# Side-chain choices for an antibody Fv against a Streblomastix condensin subunit

The starting design is an antibody Fv whose heavy CDR2, heavy CDR3 and light CDR1 and CDR3 rest against a largely helical surface. Its target is the condensin complex subunit 1 C-terminal domain-containing protein of Streblomastix strix, possibly just one domain of it.

Target: MLECDGINKIFALFQQTEDEYKKNQAAVCIGRLFKSREIENRQMRSEIIAHLKTMINDPDEWNKNQSRFSLKFLAQNAVNRAEIEADGFVIPEQNAD

Starting design: VH: QVQLKESGPGLVAPSQSLSITCTVSGFSLTKNIVNWVRQPPGKGLEWLGMIYDVGLAVYNSALKSRLSISKDNSKSQVFLKMNSLHTDDTARYYCAREAKLILDYWGQGTTLTVSS VL: DIQMTQSPASLSASVGETVTITCRASGNIDNQLAWYQQKQGKSPQLLVYYANKLADGVPSRFSGSGSGTQYSLKINSLQPEDFGSYYCQHSFKDPLTFGGGTKLEIK

Folding the sequences together gives this model.
């Protein structure tokens, strides 16, 4: 029960913060909480996946690693995967790439 | 300019199958989601399902066993197929483009009559 | 599944009046609600999205409001071209259900 409220609070922080560090942390947190489960909230799914996709080319090693891992887990679900792979997107295998 | 146009058989007997084609122009099916919606005569709108740009289809759970949505990106066509038709399936059928979680462009619709 | 209860089912009003149509969701839809206008014999057209944002080209006499499970569409200074049917739809999660509709008739 409290975890459902926790996810909504994290998403609100993601949407409202102007601090890039907090925004990145919130996106990774949501991705890890869902793992391979469908993000049923369609706005959350769209915004979180879009943000994780922008992080995979970030020079910060943590941002690259965590976004790649989050996307790989999310992509195990067919609906999440459909959104990730939109427009030909391919999840990198390693940080260097 | 964005356009969608549905075409279908018009009249079908009960227990038969329906196939409706949505032909789109002004946007690419490889970058856009298309939804199907129907409207029985004098009644409201009912969402049937959608197809993602990568080809994954999602359906109204009440109709899922009878529905199939597919597409041909190269022909700019989306297909709605429905089996085991009932007279209750008589409706106007629309395809619509989804952008940013909303249906911003709709086709004119095509009428299907299932006569008993 | 989230059900959308729309009211009233029909409404008669005169040109120049202000009318309000309401939509209630059976669960939180977090402002992921759209309003559509359907004129007699025509396809639906988007009026409002994300509860309160006007689609391009929609007159400012239309406004949407609400949050959580309760939402409204307001039409100020009703014009002859505004009569027809209005539908709400949520886009929060599958299935993307519509409200039952409101038929707006001019007195």
């Amino acid at each position: 029960m409290l975890e459902c409220d926790g996810i909504n609070k994290i998403f609100a922080l993601f949407q409202q913060t102007e601090d890039e560090y907090k925004k990145n942390q919130a996106a990774v947190c949501i991705g890890r909480l869902f793992k391979s489960r469908e993000i049923e909230n369609r706005q959350m799914r769209s915004e979180i996946i879009a943000h994780l996709k922008t992080m995979i080319n970030d020079p910060d090693e943590w941002n690259k690693n965590q976004s790649r891992f989050s996307l790989k887990f999310l992509a195990q679900n067919a609906v999440n995967r459909a959104e990730i792979e939109a427009d030909g997107f391919v999840i990198p295998e390693q940080n260097a790439d | 300019q964005v356009q969608l146009k549905e075409s279908g058989p018009g009249l079908v007997a009960p227990s038969q199958s329906l196939s409706i084609t949505c032909t789109v122009s002004g946007f690419s099916l490889t970058k856009n989601i298309v939804n199907w919606v129907r409207q029985p005569p004098g009644k409201g709108l009912e969402w049937l399902g959608m197809i993602y740009d990568v080809g994954l289809a999602v359906y109204n759970s009440a109709l899922k066993s009878r529905l199939s949505i597919s597409k041909d990106n190269s022909k700019s066509q989306v297909f709605l197929k429905m089996n085991s038709l009932h007279t209750d399936d008589t409706a106007r059928y629309y395809c619509a483009r989804e952008a940013k979680l909303i249906l911003d462009y709709w086709g004119q619709g095509t009428t299907l009559t299932v006569s008993s | 599944d989230i059900q959308m209860t729309q009211s009233p089912a029909s409404l008669s009003a005169s040109v120049g009046e202000t009318v309000t149509i309401t939509c209630r969701a059976s669960g939180n839809i977090d402002n992921q609600l759209a309003w559509y206008q359907q004129k007699q014999g025509k396809s639906p057209q988007l009026l409002v999205y994300y509860a309160n944002k006007l689609a391009d080209g929609v007159p400012s006499r239309f406004s949407g409001s609400g949050s959580g499970t309760q939402y409204s569409l307001k039409i100020n200074s009703l014009q002859p071209e505004d009569f027809g049917s209005y539908y709400c739809q949520h886009s929060f999660k599958d299935p993307l259900t519509f409200g039952g509709g409101t038929k707006l008739e001019i007195k």

Binder residues carry H: or L: for heavy or light chain and are numbered sequentially along each chain, while target residues have no prefix. Heavy CDR2 covers the stretch from Ala78 to Ala86, and both CDR3 loops gather around Arg42.

Nothing here is measured: all structures and binding effects are computational predictions. Each round modifies the parent, meaning the best design so far.

## Heavy CDR3 and the Arg42 helix

Round 1 is H:p.Leu101Arg, replacing a leucine that lies against Arg42 and Gln43. Interaction with the target is predicted to be favoured, and this variant becomes the parent. The arginine keeps both contacts and adds a hydrogen bond to Ser46, probably because its long stem can stand in for leucine while its polar tip reaches further. Nearby, L:Gln32 trades its hydrogen bond to Asn41 for one to Gln43, and the L:Ser91 backbone bonds to Arg42.

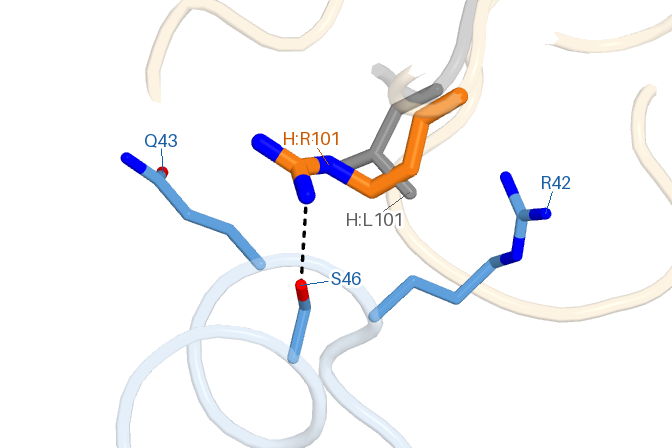
H:p.Leu101Arg beside Arg42, Gln43 and Ser46, with the old side chain gray, the new one orange and target residues blue. Only one of the repeated predictions is pictured each time, with dashes for its possible hydrogen bonds; some don't hold up in repeat predictions, and the text doesn't count them.

## Heavy CDR2 and its neighbouring loops

Round 2 tries H:p.Met50Trp, where the methionine only grazes Arg42. This leaves the Fv a far weaker predicted binder, with no reliable placement on the target. A rigid indole may simply not fit where a flexible methionine does.

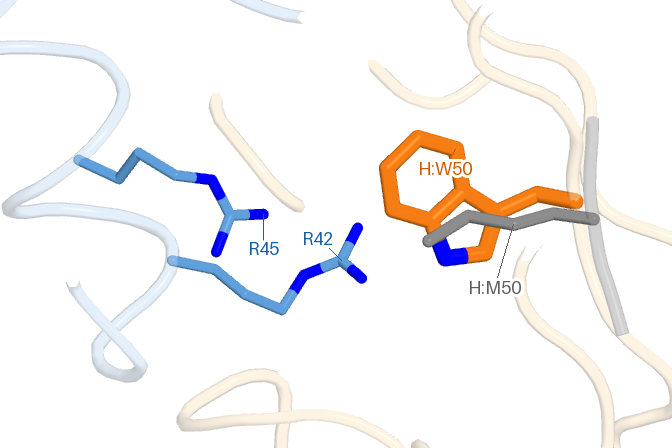
H:p.Met50Trp with target Arg42 and Arg45.

Round 3 combines H:p.Leu56Glu and L:p.Leu96Phe. The heavy-chain leucine covers Ala78, Val79 and Ala82, and the light-chain one touches Arg42. The variant greatly underperforms the parent in predicted binding, and its position is uncertain. A charge on that nonpolar patch or a ring crowding Arg42 could each be responsible.

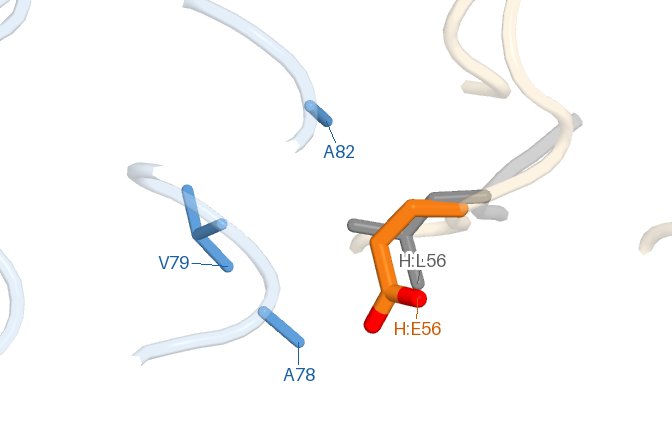
H:p.Leu56Glu with Ala78, Val79 and Ala82.

Round 4, H:p.Tyr52Phe, removes the hydroxyl from a tyrosine that hydrogen-bonds to Arg45 and rests on Ala82. Its computed standing roughly matches the parent's, so the tyrosine stays. Phenylalanine loses the hydrogen bond but contacts Val79 and Ala82, suggesting that the ring does most of the work.

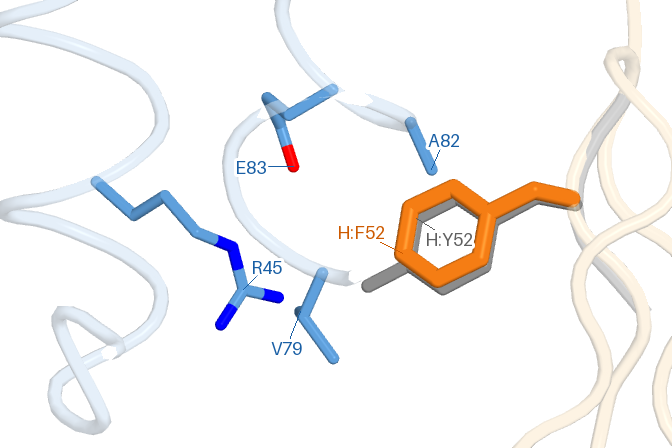
H:p.Tyr52Phe among Arg45, Val79, Ala82 and Glu83.

Round 5 pairs H:p.Leu56Phe, over Ala78, Val79 and Ala82, with L:p.Leu96His, next to Arg42. The complex is predicted to bind less tightly than the parent. H:Phe56 covers the same patch, L:His96 adds a hydrogen bond to Arg42, and L:Lys93 gains a salt bridge to Glu40. However, Arg42 loses its bond to the L:Ser91 backbone and a salt bridge to L:Asp94. That rearrangement may outweigh the gains, though neither replacement can be blamed individually.

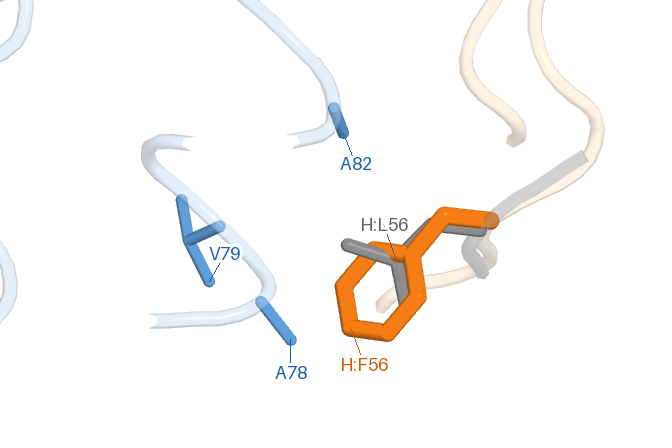
H:p.Leu56Phe with Ala78, Val79 and Ala82.

Round 6 makes H:p.Lys31Gly, at a lysine in marginal contact with Asp87, and H:p.Tyr52Ser, at the tyrosine meeting Arg45 and Ala82. Together they yield a much looser predicted binder with no dependable docking. Losing the aromatic ring is a plausible cause, but the glycine could also loosen heavy CDR1.

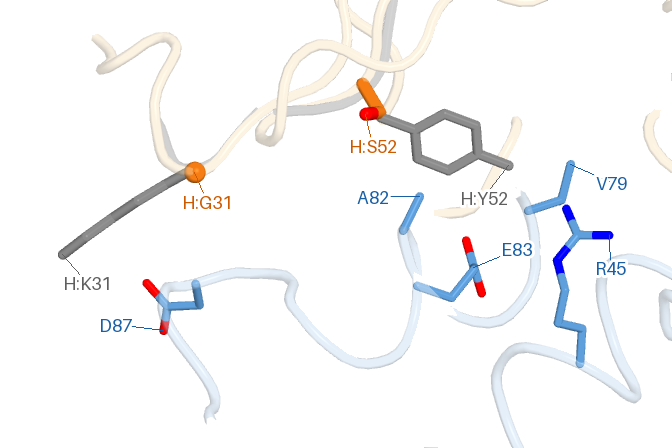
H:p.Tyr52Ser and H:p.Lys31Gly laid onto the parent's pose, with Arg45, Val79, Ala82, Glu83 and Asp87.

## Light CDR3 and heavy CDR2

Round 7 is L:p.Ser91Val, at a residue whose backbone hydrogen-bonds to Arg42. Predicted interaction is strongly favoured, and the valine is carried forward. The same backbone bond remains and nothing new appears, so the contacts do not explain the gain. Perhaps the small branched side chain steadies the loop.

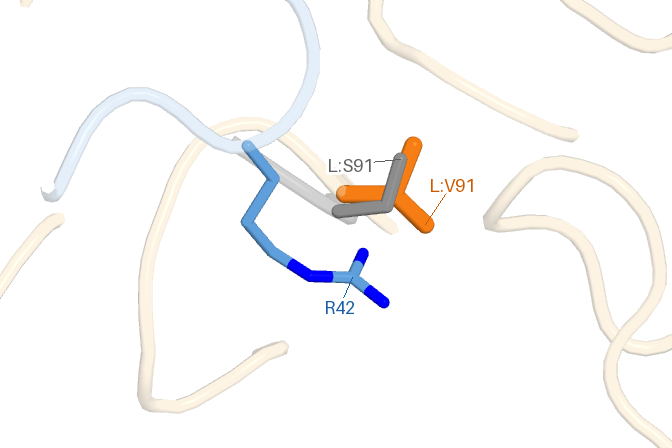
L:p.Ser91Val next to Arg42.

Round 8, H:p.Tyr52Asp, replaces the ring that bonds to Arg45 and lies against Ala82 and Glu83. It leaves a far weaker predicted binder that cannot be placed with confidence. Although aspartate could in principle pair with Arg45, it probably falls short, uncovering Ala82 and bringing negative charge near Glu83.

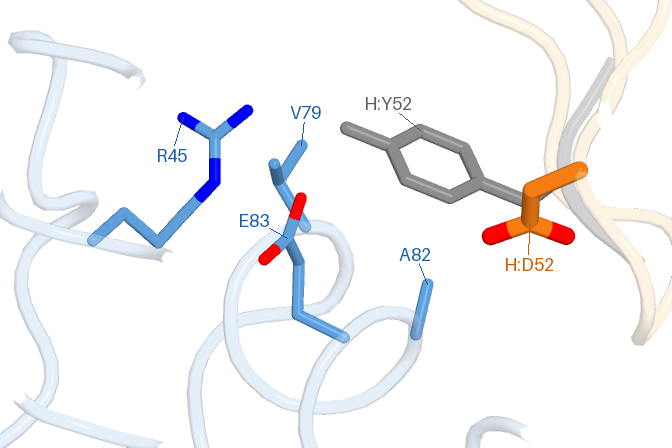
H:p.Tyr52Asp laid onto the parent's pose, with Arg45, Val79, Ala82 and Glu83.

Round 9 tries L:p.Val91Trp, where the valine meets Arg42 through its backbone. This variant underperforms the parent by a wide margin in the prediction. Tryptophan keeps the backbone bond and even adds side-chain contact with Arg42, while L:Gln32 shifts from the Gln43 side chain to Asn41 and the Gln43 backbone. The bulk may distort the site, so extra contact need not mean a better fit.

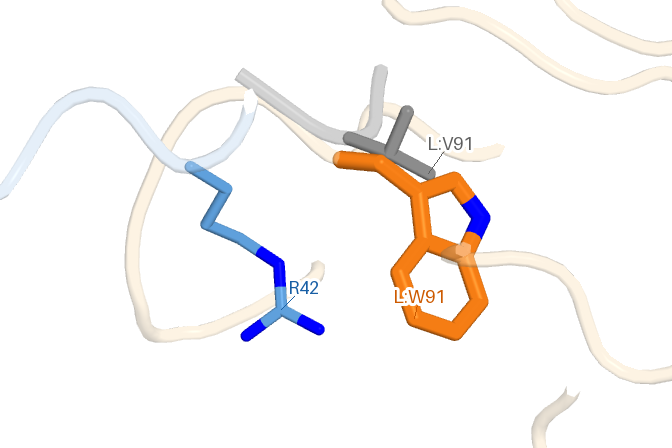
L:p.Val91Trp next to Arg42.

## The charges around Arg42 and the interface rim

Round 10 combines H:p.Glu98Arg with L:p.Val91Leu. The glutamate forms a salt bridge with Arg42, and the valine's backbone bonds to the same residue. Computed binding falls far below the parent's, with no trustworthy arrangement of the complex. Turning a salt bridge into a like-charge encounter is the obvious suspect, although the larger leucine may contribute.

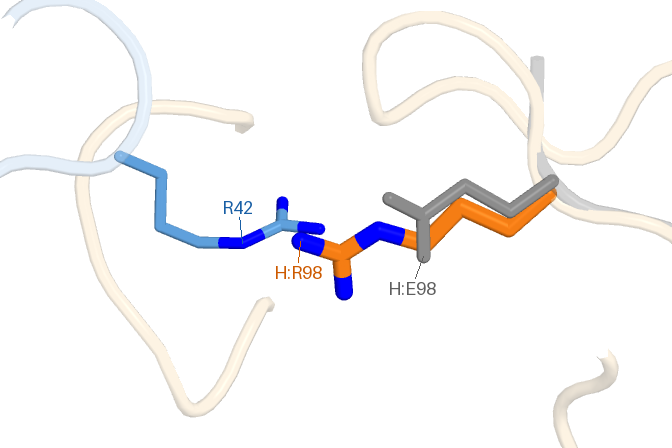
H:p.Glu98Arg laid onto the parent's pose, with Arg42.

Round 11 brings H:p.Val54Thr and L:p.Asp94Phe. The valine touches Ala82 and Glu85, and the aspartate sits near the similarly charged Glu38. The complex is predicted to bind more tightly, so both replacements enter the parent. Threonine keeps valine's contacts, phenylalanine settles against Arg42, and H:Tyr52 gains contact with Val79 and a hydrogen bond to Glu83. Relief of charge repulsion could help, as could a more polar neighbour for Glu85, but their shares cannot be separated.

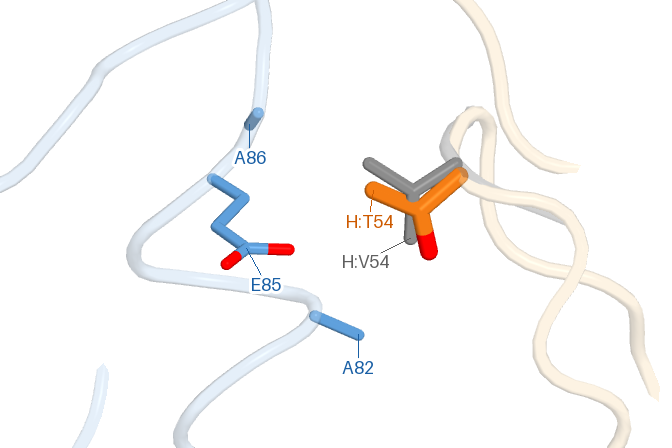
H:p.Val54Thr with Ala82, Glu85 and Ala86.

## Light CDR3 and the acidic loops

Round 12 is L:p.Phe92Tyr. The phenylalanine leans on Asn41 and shares a backbone-to-backbone hydrogen bond with Arg42. The replacement yields a predicted binder about equivalent to the parent, which is retained. Both contacts persist, and the added hydroxyl apparently finds no target partner.

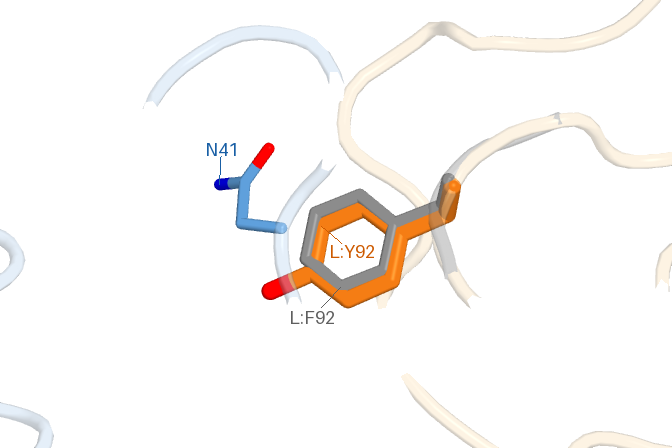
L:p.Phe92Tyr beside Asn41.

Round 13 tests L:p.Leu96Trp, at the leucine bordering Arg42. Interaction is predicted to be strongly disfavoured, and no convincing complex emerges. Space here is probably limited, which would also fit the earlier paired variants carrying phenylalanine or histidine at this position.

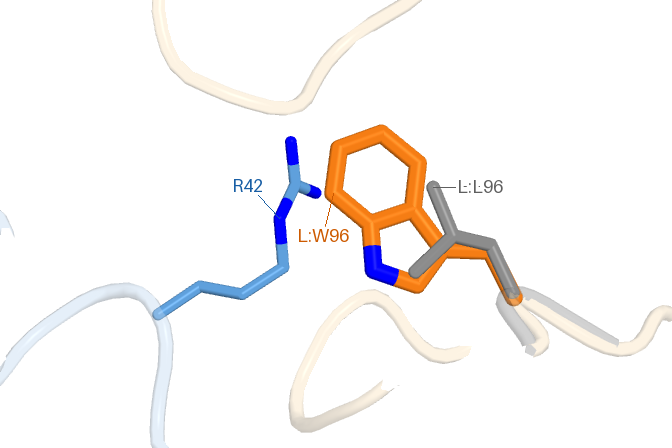
L:p.Leu96Trp laid onto the parent's pose, with Arg42.

Round 14 combines H:p.Asp53Gly with L:p.Leu96Trp, again replacing the leucine beside Arg42. The aspartate touches Ala86 and hydrogen-bonds to the Asp87 backbone, while lying near that residue's negative charge. The pair leaves a much weaker predicted binder, again without a reliable placement. Since the tryptophan does this alone, we learn only that glycine fails to rescue it.

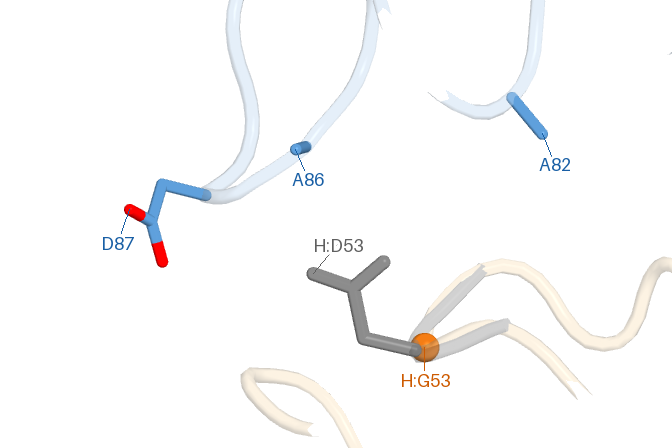
H:p.Asp53Gly laid onto the parent's pose, with Ala82, Ala86 and Asp87.

## The heavy chain against the two helices

Round 15 is H:p.Arg101Glu. In this parent the arginine lies along Arg42 and Gln43, without its earlier Ser46 bond. The variant underperforms the parent in predicted binding. Glutamate still touches Arg42, but forms no salt bridge and loses Gln43. Reach seems to matter more here than complementing the charge of Arg42, which already pairs with H:Glu98.

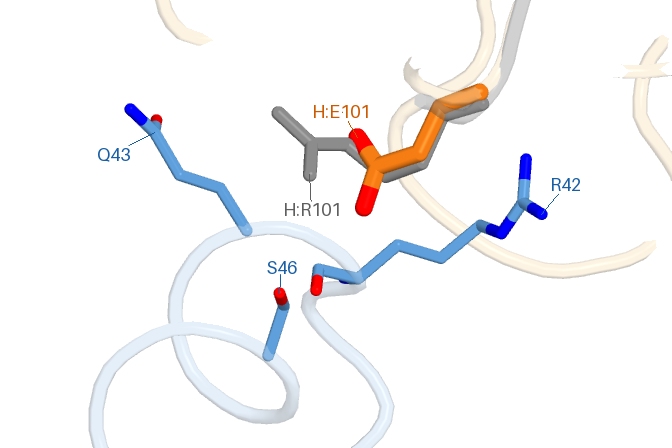
H:p.Arg101Glu with Arg42, Gln43 and Ser46.

Round 16 tries H:p.Tyr52Leu. The tyrosine now hydrogen-bonds to Arg45 and Glu83 and rests on Val79, Ala82 and Glu83. Computed binding ranks far below the parent's, and the docking is uncertain. Given that phenylalanine was tolerated in an earlier parent, the site appears to need a flat aromatic ring rather than just a hydrophobic group.

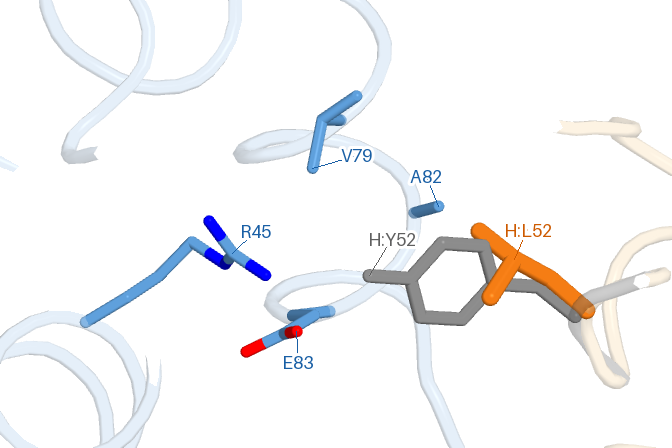
H:p.Tyr52Leu laid onto the parent's pose, with Arg45, Val79, Ala82 and Glu83.

## What this target wants

The best design comes from round 11 and carries H:p.Val54Thr, H:p.Leu101Arg, L:p.Ser91Val and L:p.Asp94Phe. It is predicted to bind far better than the start, through a confidently modelled interface.

Final design: VH: QVQLKESGPGLVAPSQSLSITCTVSGFSLTKNIVNWVRQPPGKGLEWLGMIYDTGLAVYNSALKSRLSISKDNSKSQVFLKMNSLHTDDTARYYCAREAKRILDYWGQGTTLTVSS VL: DIQMTQSPASLSASVGETVTITCRASGNIDNQLAWYQQKQGKSPQLLVYYANKLADGVPSRFSGSGSGTQYSLKINSLQPEDFGSYYCQHVFKFPLTFGGGTKLEIK

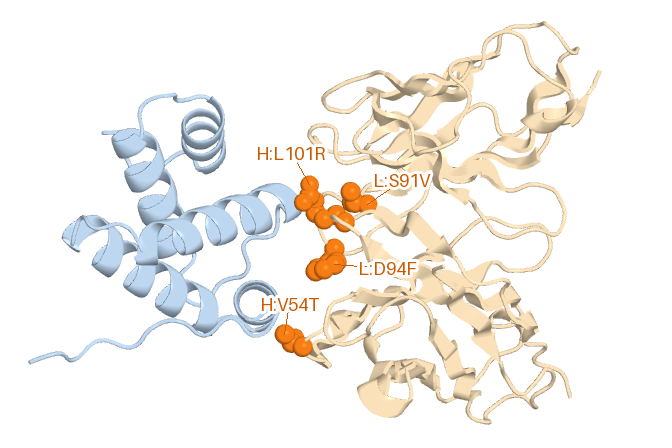
The whole final complex, with the target pale blue, the binder pale orange and side chains that differ from the start as orange spheres.

The predictions favour a close-fitting enclosure for Arg42. H:Glu98 supplies the countercharge, L:Val91 and L:Phe92 provide backbone hydrogen bonds, and L:Phe94, L:Leu96 and H:Arg101 line the sides. Position L:91 does best with a small branched residue, H:101 with a long one that also reaches Gln43, and L:92 accepts phenylalanine or tyrosine.

On the other helix, they favour an aromatic ring at H:52, with the hydroxyl apparently optional, and retain leucine at H:56 over Ala78, Val79 and Ala82. H:Thr54 and L:Phe94 are supported only as a pair.

They disfavour tryptophan at H:50, L:91 and L:96, aspartate or leucine at H:52, and glutamate at H:101. Reversing the charge at H:98 or putting a charge at H:56 also looks risky, though that evidence comes only from combined replacements.